Mutating a minibinder against rheacalcin-2-like

The target is rheacalcin-2-like from Haliaeetus, possibly a single domain of it: MMGLTRTLSLGLLGCLLLVPWLHGQEPAACAWGWVPFEDGCYGFFPRELSWRRAEAFCQRFGMGTHLASVHSVEEHRAIISLLSSSHSSEDSEEEEDWDDGIWIGLHRPLGSRHWQWSDSSEVNYGSWHRQPGPRRRACAALQDAADFMMWYSDTCADRKPFICKSSA

The starting minibinder is: DVAEIIRALGAMGPELDRELDEERRQLRALASKLGSKKARRRIMKEYDDAATDAKTALMLIIFPFMKLKRALDAQ

Predicted starting complex, target first:
Amino acid sequence: MMGLTRTLSLGLLGCLLLVPWLHGQEPAACAWGWVPFEDGCYGFFPRELSWRRAEAFCQRFGMGTHLASVHSVEEHRAIISLLSSSHSSEDSEEEEDWDDGIWIGLHRPLGSRHWQWSDSSEVNYGSWHRQPGPRRRACAALQDAADFMMWYSDTCADRKPFICKSSA
Amino acid sequence: DVAEIIRALGAMGPELDRELDEERRQLRALASKLGSKKARRRIMKEYDDAATDAKTALMLIIFPFMKLKRALDAQ
Repeated sequence: MMGLTRTLSLGLLGCLLLVPWLHGQEPAACAWGWVPFEDGCYGFFPRELSWRRAEAFCQRFGMGTHLASVHSVEEHRAIISLLSSSHSSEDSEEEEDWDDGIWIGLHRPLGSRHWQWSDSSEVNYGSWHRQPGPRRRACAALQDAADFMMWYSDTCADRKPFICKSSA
Repeated sequence: DVAEIIRALGAMGPELDRELDEERRQLRALASKLGSKKARRRIMKEYDDAATDAKTALMLIIFPFMKLKRALDAQ
């Protein structure tokens, strides 16, 4: 009597009960090509730009979009996951490992001693490969050689791919 | 309905991706007939930049509708 119809009904009912929940949690606010994480949407752009031009590019989207800030290990891993899908291309024969950085929104403007996110959020997380000294203007990038787990400081004029973050 | 427009524009994304990937494969195969590795690399980079620009244009079109929807939902 506990036939296939009863089993299928219970499975279908379970899926239907979860679908509205998933849709309610689904980041419908993320445009195509952007990946959701918590309250943010993240886009990777392989176009190589200076830090300032990359920041201006992100701002073209509006909606509070800037180069990505990072505030937790979980957010950092979400960004790495986005980059892993982009970076696993089989065209890497021409890449040079020492040039493969990706801009994030952390910078130290001229005349400042402090690192700042371009989105003005609190600097409350870091993953420096080597703690940068108190030098002049600098910008931060994710380090390819460390599978993007570590940050390094670099000249803001250097051209790199970048990650934008849109607030929800 | 703004939500339907956003959904329709977003649905163009995967189709654009598939077409750009297919044309890339064809271009790569034809470019392999060139004797110069430098020439092959430049052609593929020019294509990849153009493909990125096309996808970016679609994103830039979508964002104003998302901004409008957000503003309407806040009323």

Every structure and every effect on binding described here comes from computation, not from experiment.

What do R24Q and R70K do together to the starting design? They make it a poorer predicted binder. On the binder's first helix, R24 forms a salt bridge with target D91, which neutral glutamine gives up. On the second, R70 lies against target M63 and A168 and hydrogen-bonds to the S167 backbone, whereas lysine only grazes M63 and A168. Either loss could be responsible, and the starting design remains the parent.

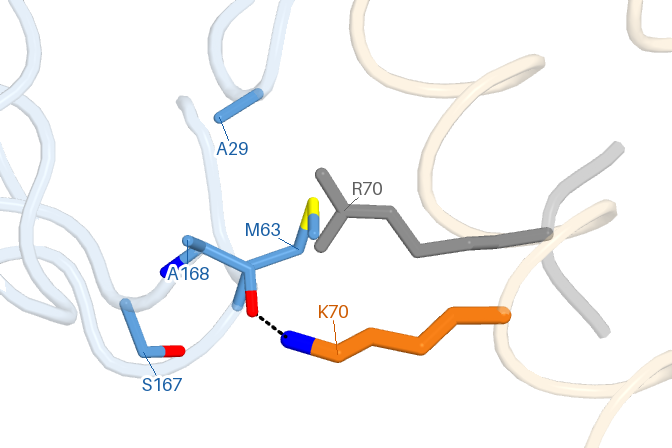
R70K near target A29, M63, S167 and A168, with the old side chain in gray, the new one in orange and target residues in blue. Each close-up shows one of several predicted models, with close polar atoms joined by dashes; the text goes by what most predictions agree on, which may be fewer bonds.

How does A57E, in the second helix, fare? This mutant is expected to be a stronger binder and becomes the parent. Alanine has no lasting contact with the target, but glutamate reaches target R60 and forms a salt bridge. Binder D49 also pairs with target R47. These charge pairs probably outweigh the contacts lost between binder D17 and target W32 and between binder R70 and the S167 backbone.

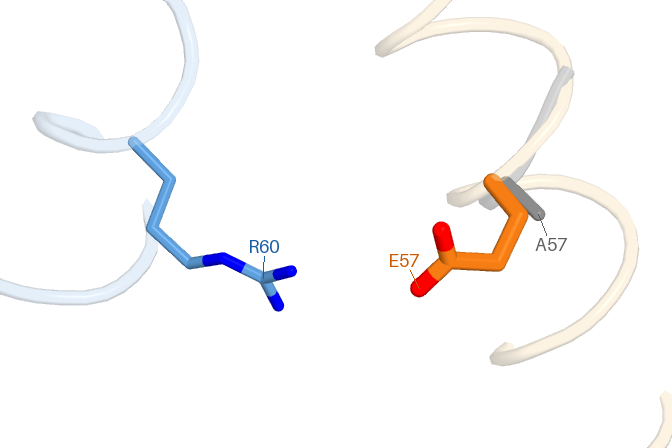
A57E beside target R60.

What follows from I62V, further along that helix? The result is a poorer predicted binder, so the parent stays. Isoleucine rests against target A31, while valine, one carbon smaller, hardly reaches it. The looser fit seems to cost more than binder P14 and D17 gain at target W32.

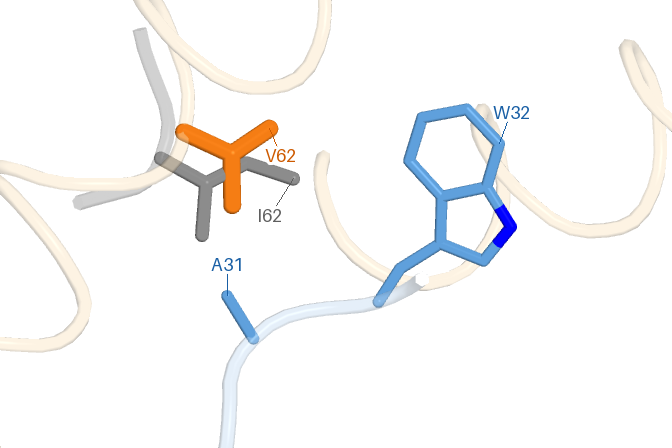
I62V with target A31 and W32.

And D17I, in the first helix? It is expected to be a far weaker binder and is dropped. The parent's aspartate only brushes target W32, and with isoleucine the mutant cannot be placed reliably on the target. So light a contact does not explain so large an effect.

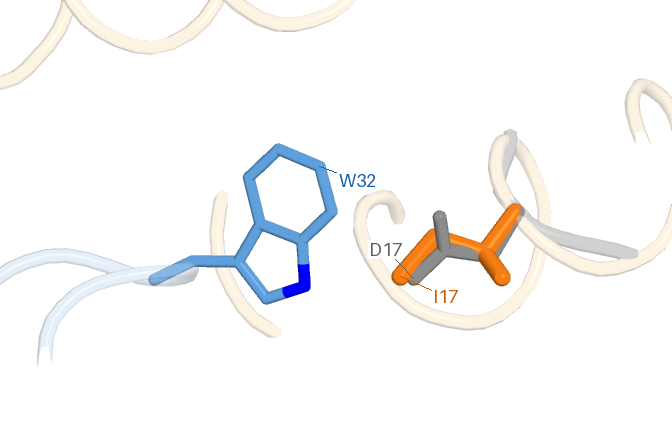
D17I near target W32, with the mutant laid onto the parent's pose.

What does K67R change? Predicted binding is about the same, and the parent is kept. Lysine, in the second helix, skims target M63. Arginine instead hydrogen-bonds to the backbone of target F61, and the binder shifts position. Either long, positive side chain appears acceptable here.

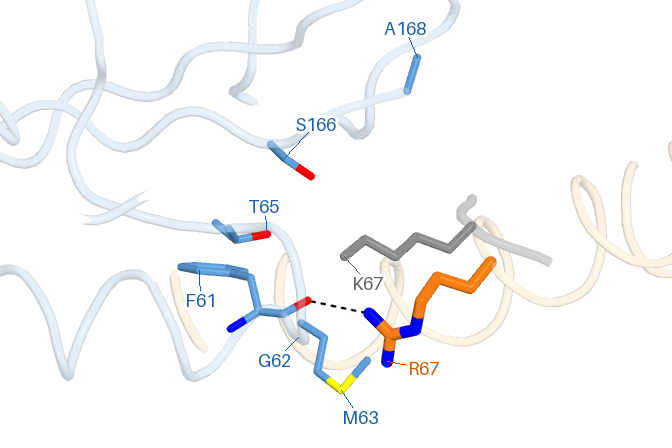
K67R near target F61, G62 and M63.

What happens with R70E? This mutant is a far poorer predicted binder and goes no further. In the parent, arginine leans on target A168 and donates a hydrogen bond to its backbone. Glutamate cannot donate that bond and scarcely meets A168. The binder moves, separating its D49 from target R47 and its F63 from target A31, despite new contacts with target W32 and E90. A168 ends the modelled chain, so its terminal carboxylate may also disfavor a negative neighbor.

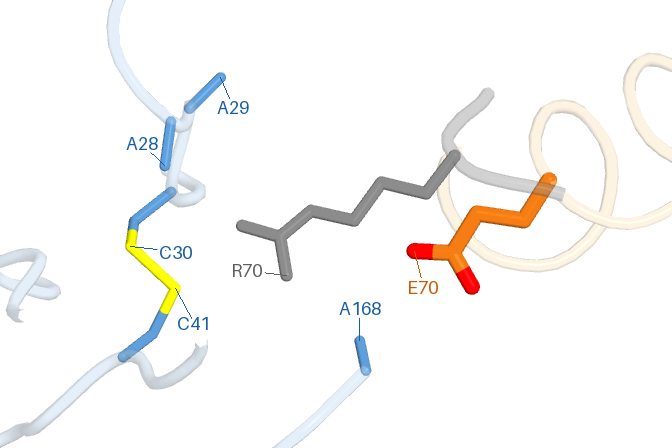
R70E near target A28, A29, C30 and A168.

How do L60A and R70K fare as a pair? A far weaker binder is expected, and neither mutation is kept. In the parent, L60 of the second helix nestles against target R60 and F61, and R70 holds target A168. The mutant has no dependable position on the target. Alanine removes most of a hydrophobic side chain and lysine offers fewer hydrogen-bond donors than arginine, but their effects cannot be separated here.

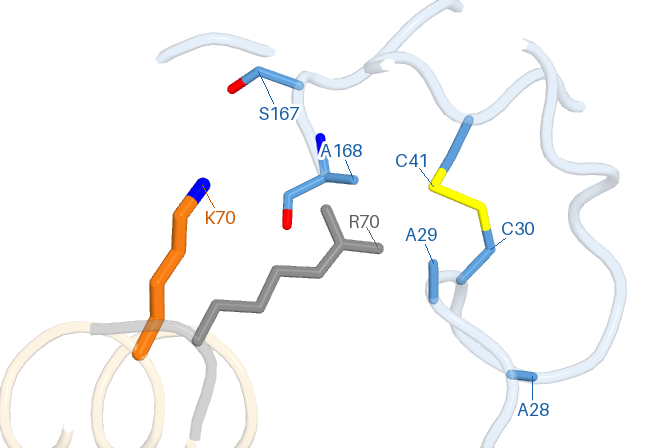
R70K, from the double mutant with L60A, near target C30, S167 and A168.

What about G13Y with K67Y? They give a far poorer predicted binder, leaving the parent in place. Binder G13, in the first helix, sits just within reach of target W32, as K67 does of target M63. With both tyrosines, no trustworthy pose emerges. A bulky ring might crowd either site, though which one matters is unknown.

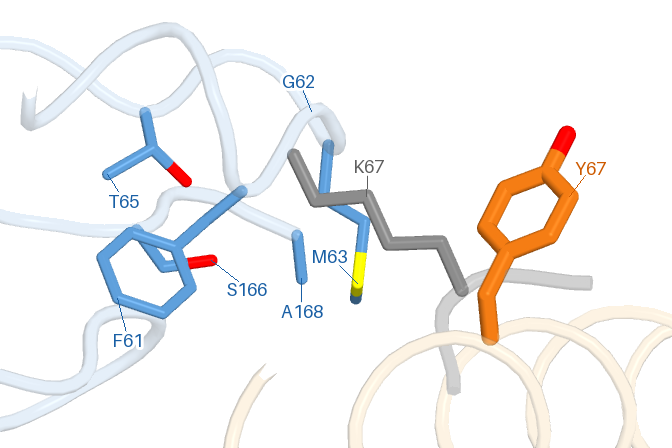
K67Y near target F61, G62 and M63.

What does L60T do alone? It is expected to be a far weaker binder and is set aside. Leucine covers target F61 and part of R60, whereas the threonine mutant finds no convincing pose. Threonine is shorter, more polar and less suited to a helix. Together with the L60A double mutant, this suggests that the position needs a sizeable hydrophobic side chain.

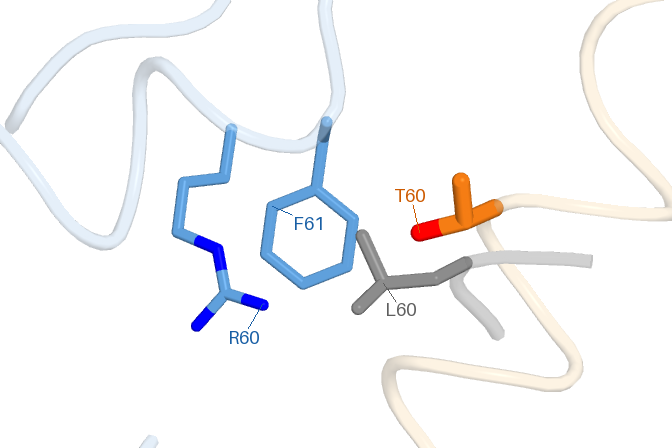
L60T beside target R60 and F61.

How does the second helix take L58F? The mutant is a far poorer predicted binder, so leucine stays. Both side chains lie against target W32, and the mutant adds contacts to that ring from binder P14 and D17. It loses the salt bridge from binder D49 to target R47. The stiffer phenylalanine may seat the helix differently, but the contacts only partly explain the drop.

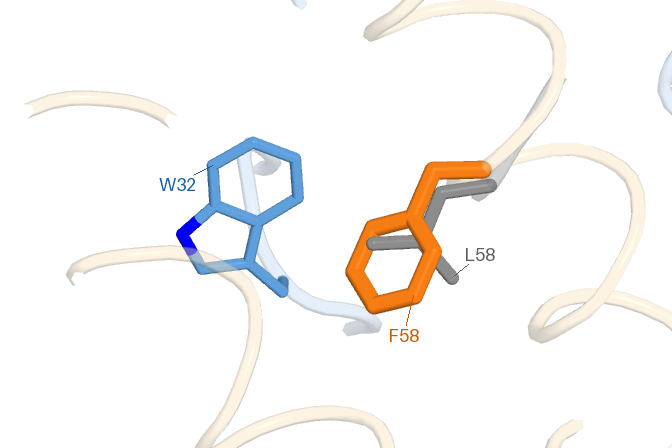
L58F against target W32.

What comes of E57D? It yields a poorer predicted binder, and the parent is retained. Glutamate pairs with target R60, while aspartate, with the same charge but one methylene fewer, makes no persistent contact. Binder D49 also lets go of target R47. Since alanine fails to engage R60 too, reach seems to matter along with charge.

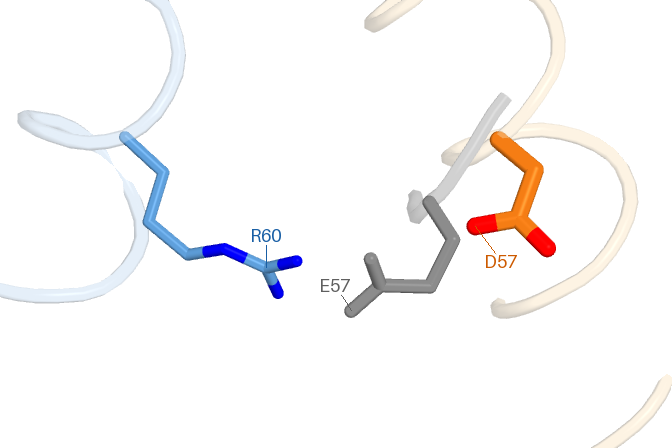
E57D beside target R60.

And R28Q, in the first helix? This one is expected to be a far weaker binder and is not carried forward. The parent's arginine lies along target D91 and forms a salt bridge with it, but glutamine stays clear of the target. The pairing of binder D49 with target R47 disappears as well, although binder D17 gains a hydrogen bond to target W32. The acidic loop around D91 probably calls for a positive partner.

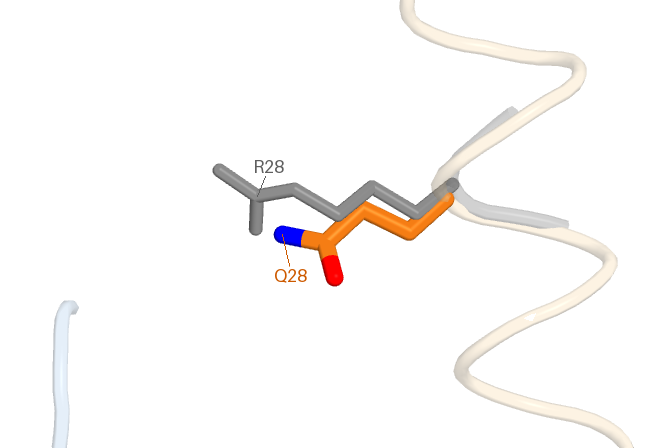
R28Q, with the parent laid onto the mutant's pose and no target residue close enough to be drawn.

What is the effect of G10V with T56W? The pair makes a far poorer predicted binder and is discarded. In the first helix, glycine grazes target W32, while valine has no stable contact. In the second, threonine meets target F57, and tryptophan spreads across target F45, R47, F57 and F162. Binder D49 loses its salt bridge to R47, perhaps because the large ring intrudes. Broader contact does not ensure a better prediction, though neither mutation can be blamed alone.

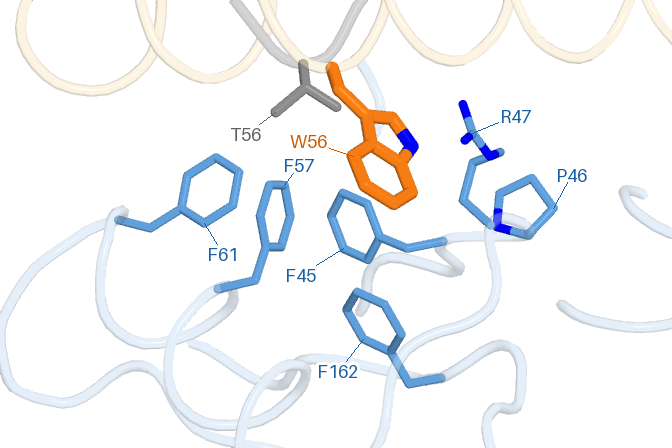
T56W among target F45, R47, F57 and F162.

How does P64S fare? It is a better predicted binder and takes over as the parent. Neither proline nor serine holds a contact with the target, and the only gain is binder D17 settling against target W32. Proline lacks the backbone NH that a helix uses for hydrogen bonding, so serine may steady the second helix between the interface residues F63 and K67.

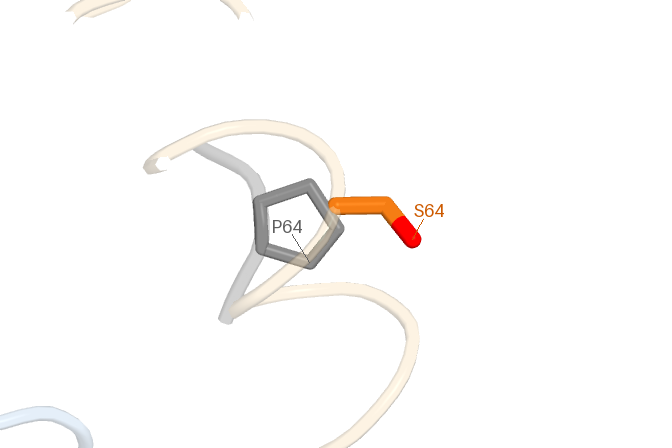
P64S, with no target residue close enough to be drawn.

What does K37R do, near the start of the second helix? Predicted binding hardly changes, and the parent stands. Lysine touches target E94, whereas arginine makes no regular contact and the pose shifts. That lysine contact apparently contributes little.

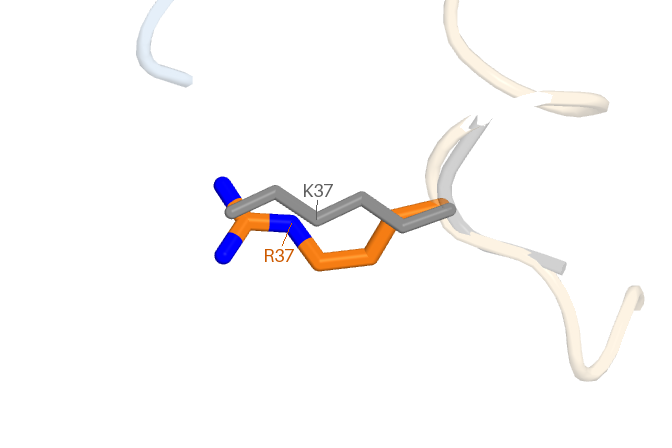
K37R, with the parent laid onto the mutant's pose and no target residue close enough to be drawn.

What do G10N and M66Y do together? The mutant is expected to be a stronger binder, and both mutations are kept. Where glycine only skims target W32, asparagine rests on it and hydrogen-bonds to its backbone. In the second helix, tyrosine preserves methionine's contacts with target A31 and M63, adds C30, and hydrogen-bonds to the backbone of A28 and C30. Binder I6 and R7 now meet target P27, with R7 also bonding to the Q25 backbone. Polar groups likely suit this loop's exposed backbone, but the credit cannot be divided between the mutations.

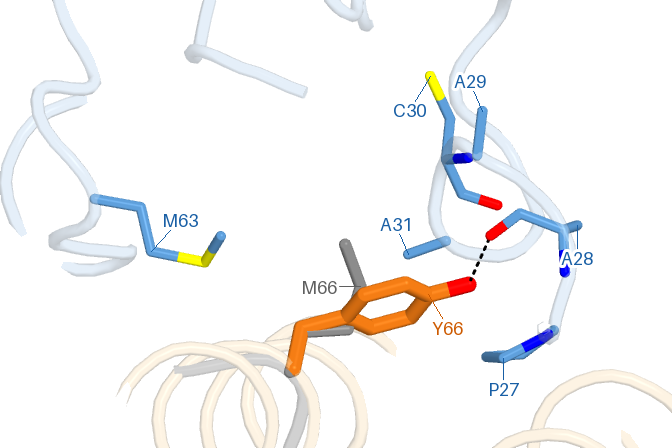
M66Y near target A28, C30, A31 and M63, with the parent laid onto the mutant's pose.

Which design is best overall? The last mutant, carrying G10N, A57E, P64S and M66Y, is a far better predicted binder than the starting design and has a confidently modelled interface. Its sequence is: DVAEIIRALNAMGPELDRELDEERRQLRALASKLGSKKARRRIMKEYDDAATDAKTELMLIIFSFYKLKRALDAQ

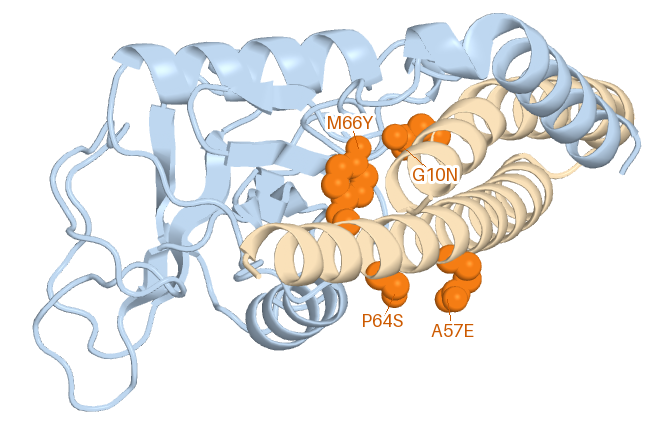
The final complex, with the target in pale blue, the binder in pale orange and the side chains that differ from the start as orange spheres.

What, then, does this target want from a binder? The predictions favor a hydrophobic center on the second helix: L58 against target W32, L60 against target F61 and I62 against target A31. Binder M59 and F63, never mutated here, also meet the target's aromatic residues, including W34 and F61.

Around that center, they favor long charged side chains: R28, alongside R24, for target D91, E57 for target R60, and R70 for the backbone at the target's chain end. Binder D49 and D53 pair with target R47. Hydrogen bonds from N10 and Y66 to the target's A28 to W32 loop are favored in combination, as is serine over proline at binder position 64. Lysine and arginine serve about equally at 37 and 67.

In the binder, the predictions argue against shortening 57, 60 or 62, removing the charge at 28, reversing it at 70, and placing isoleucine at 17 or phenylalanine at 58. Large aromatics at 13, 56 and 67 also call for caution, although they were tried only in double mutants.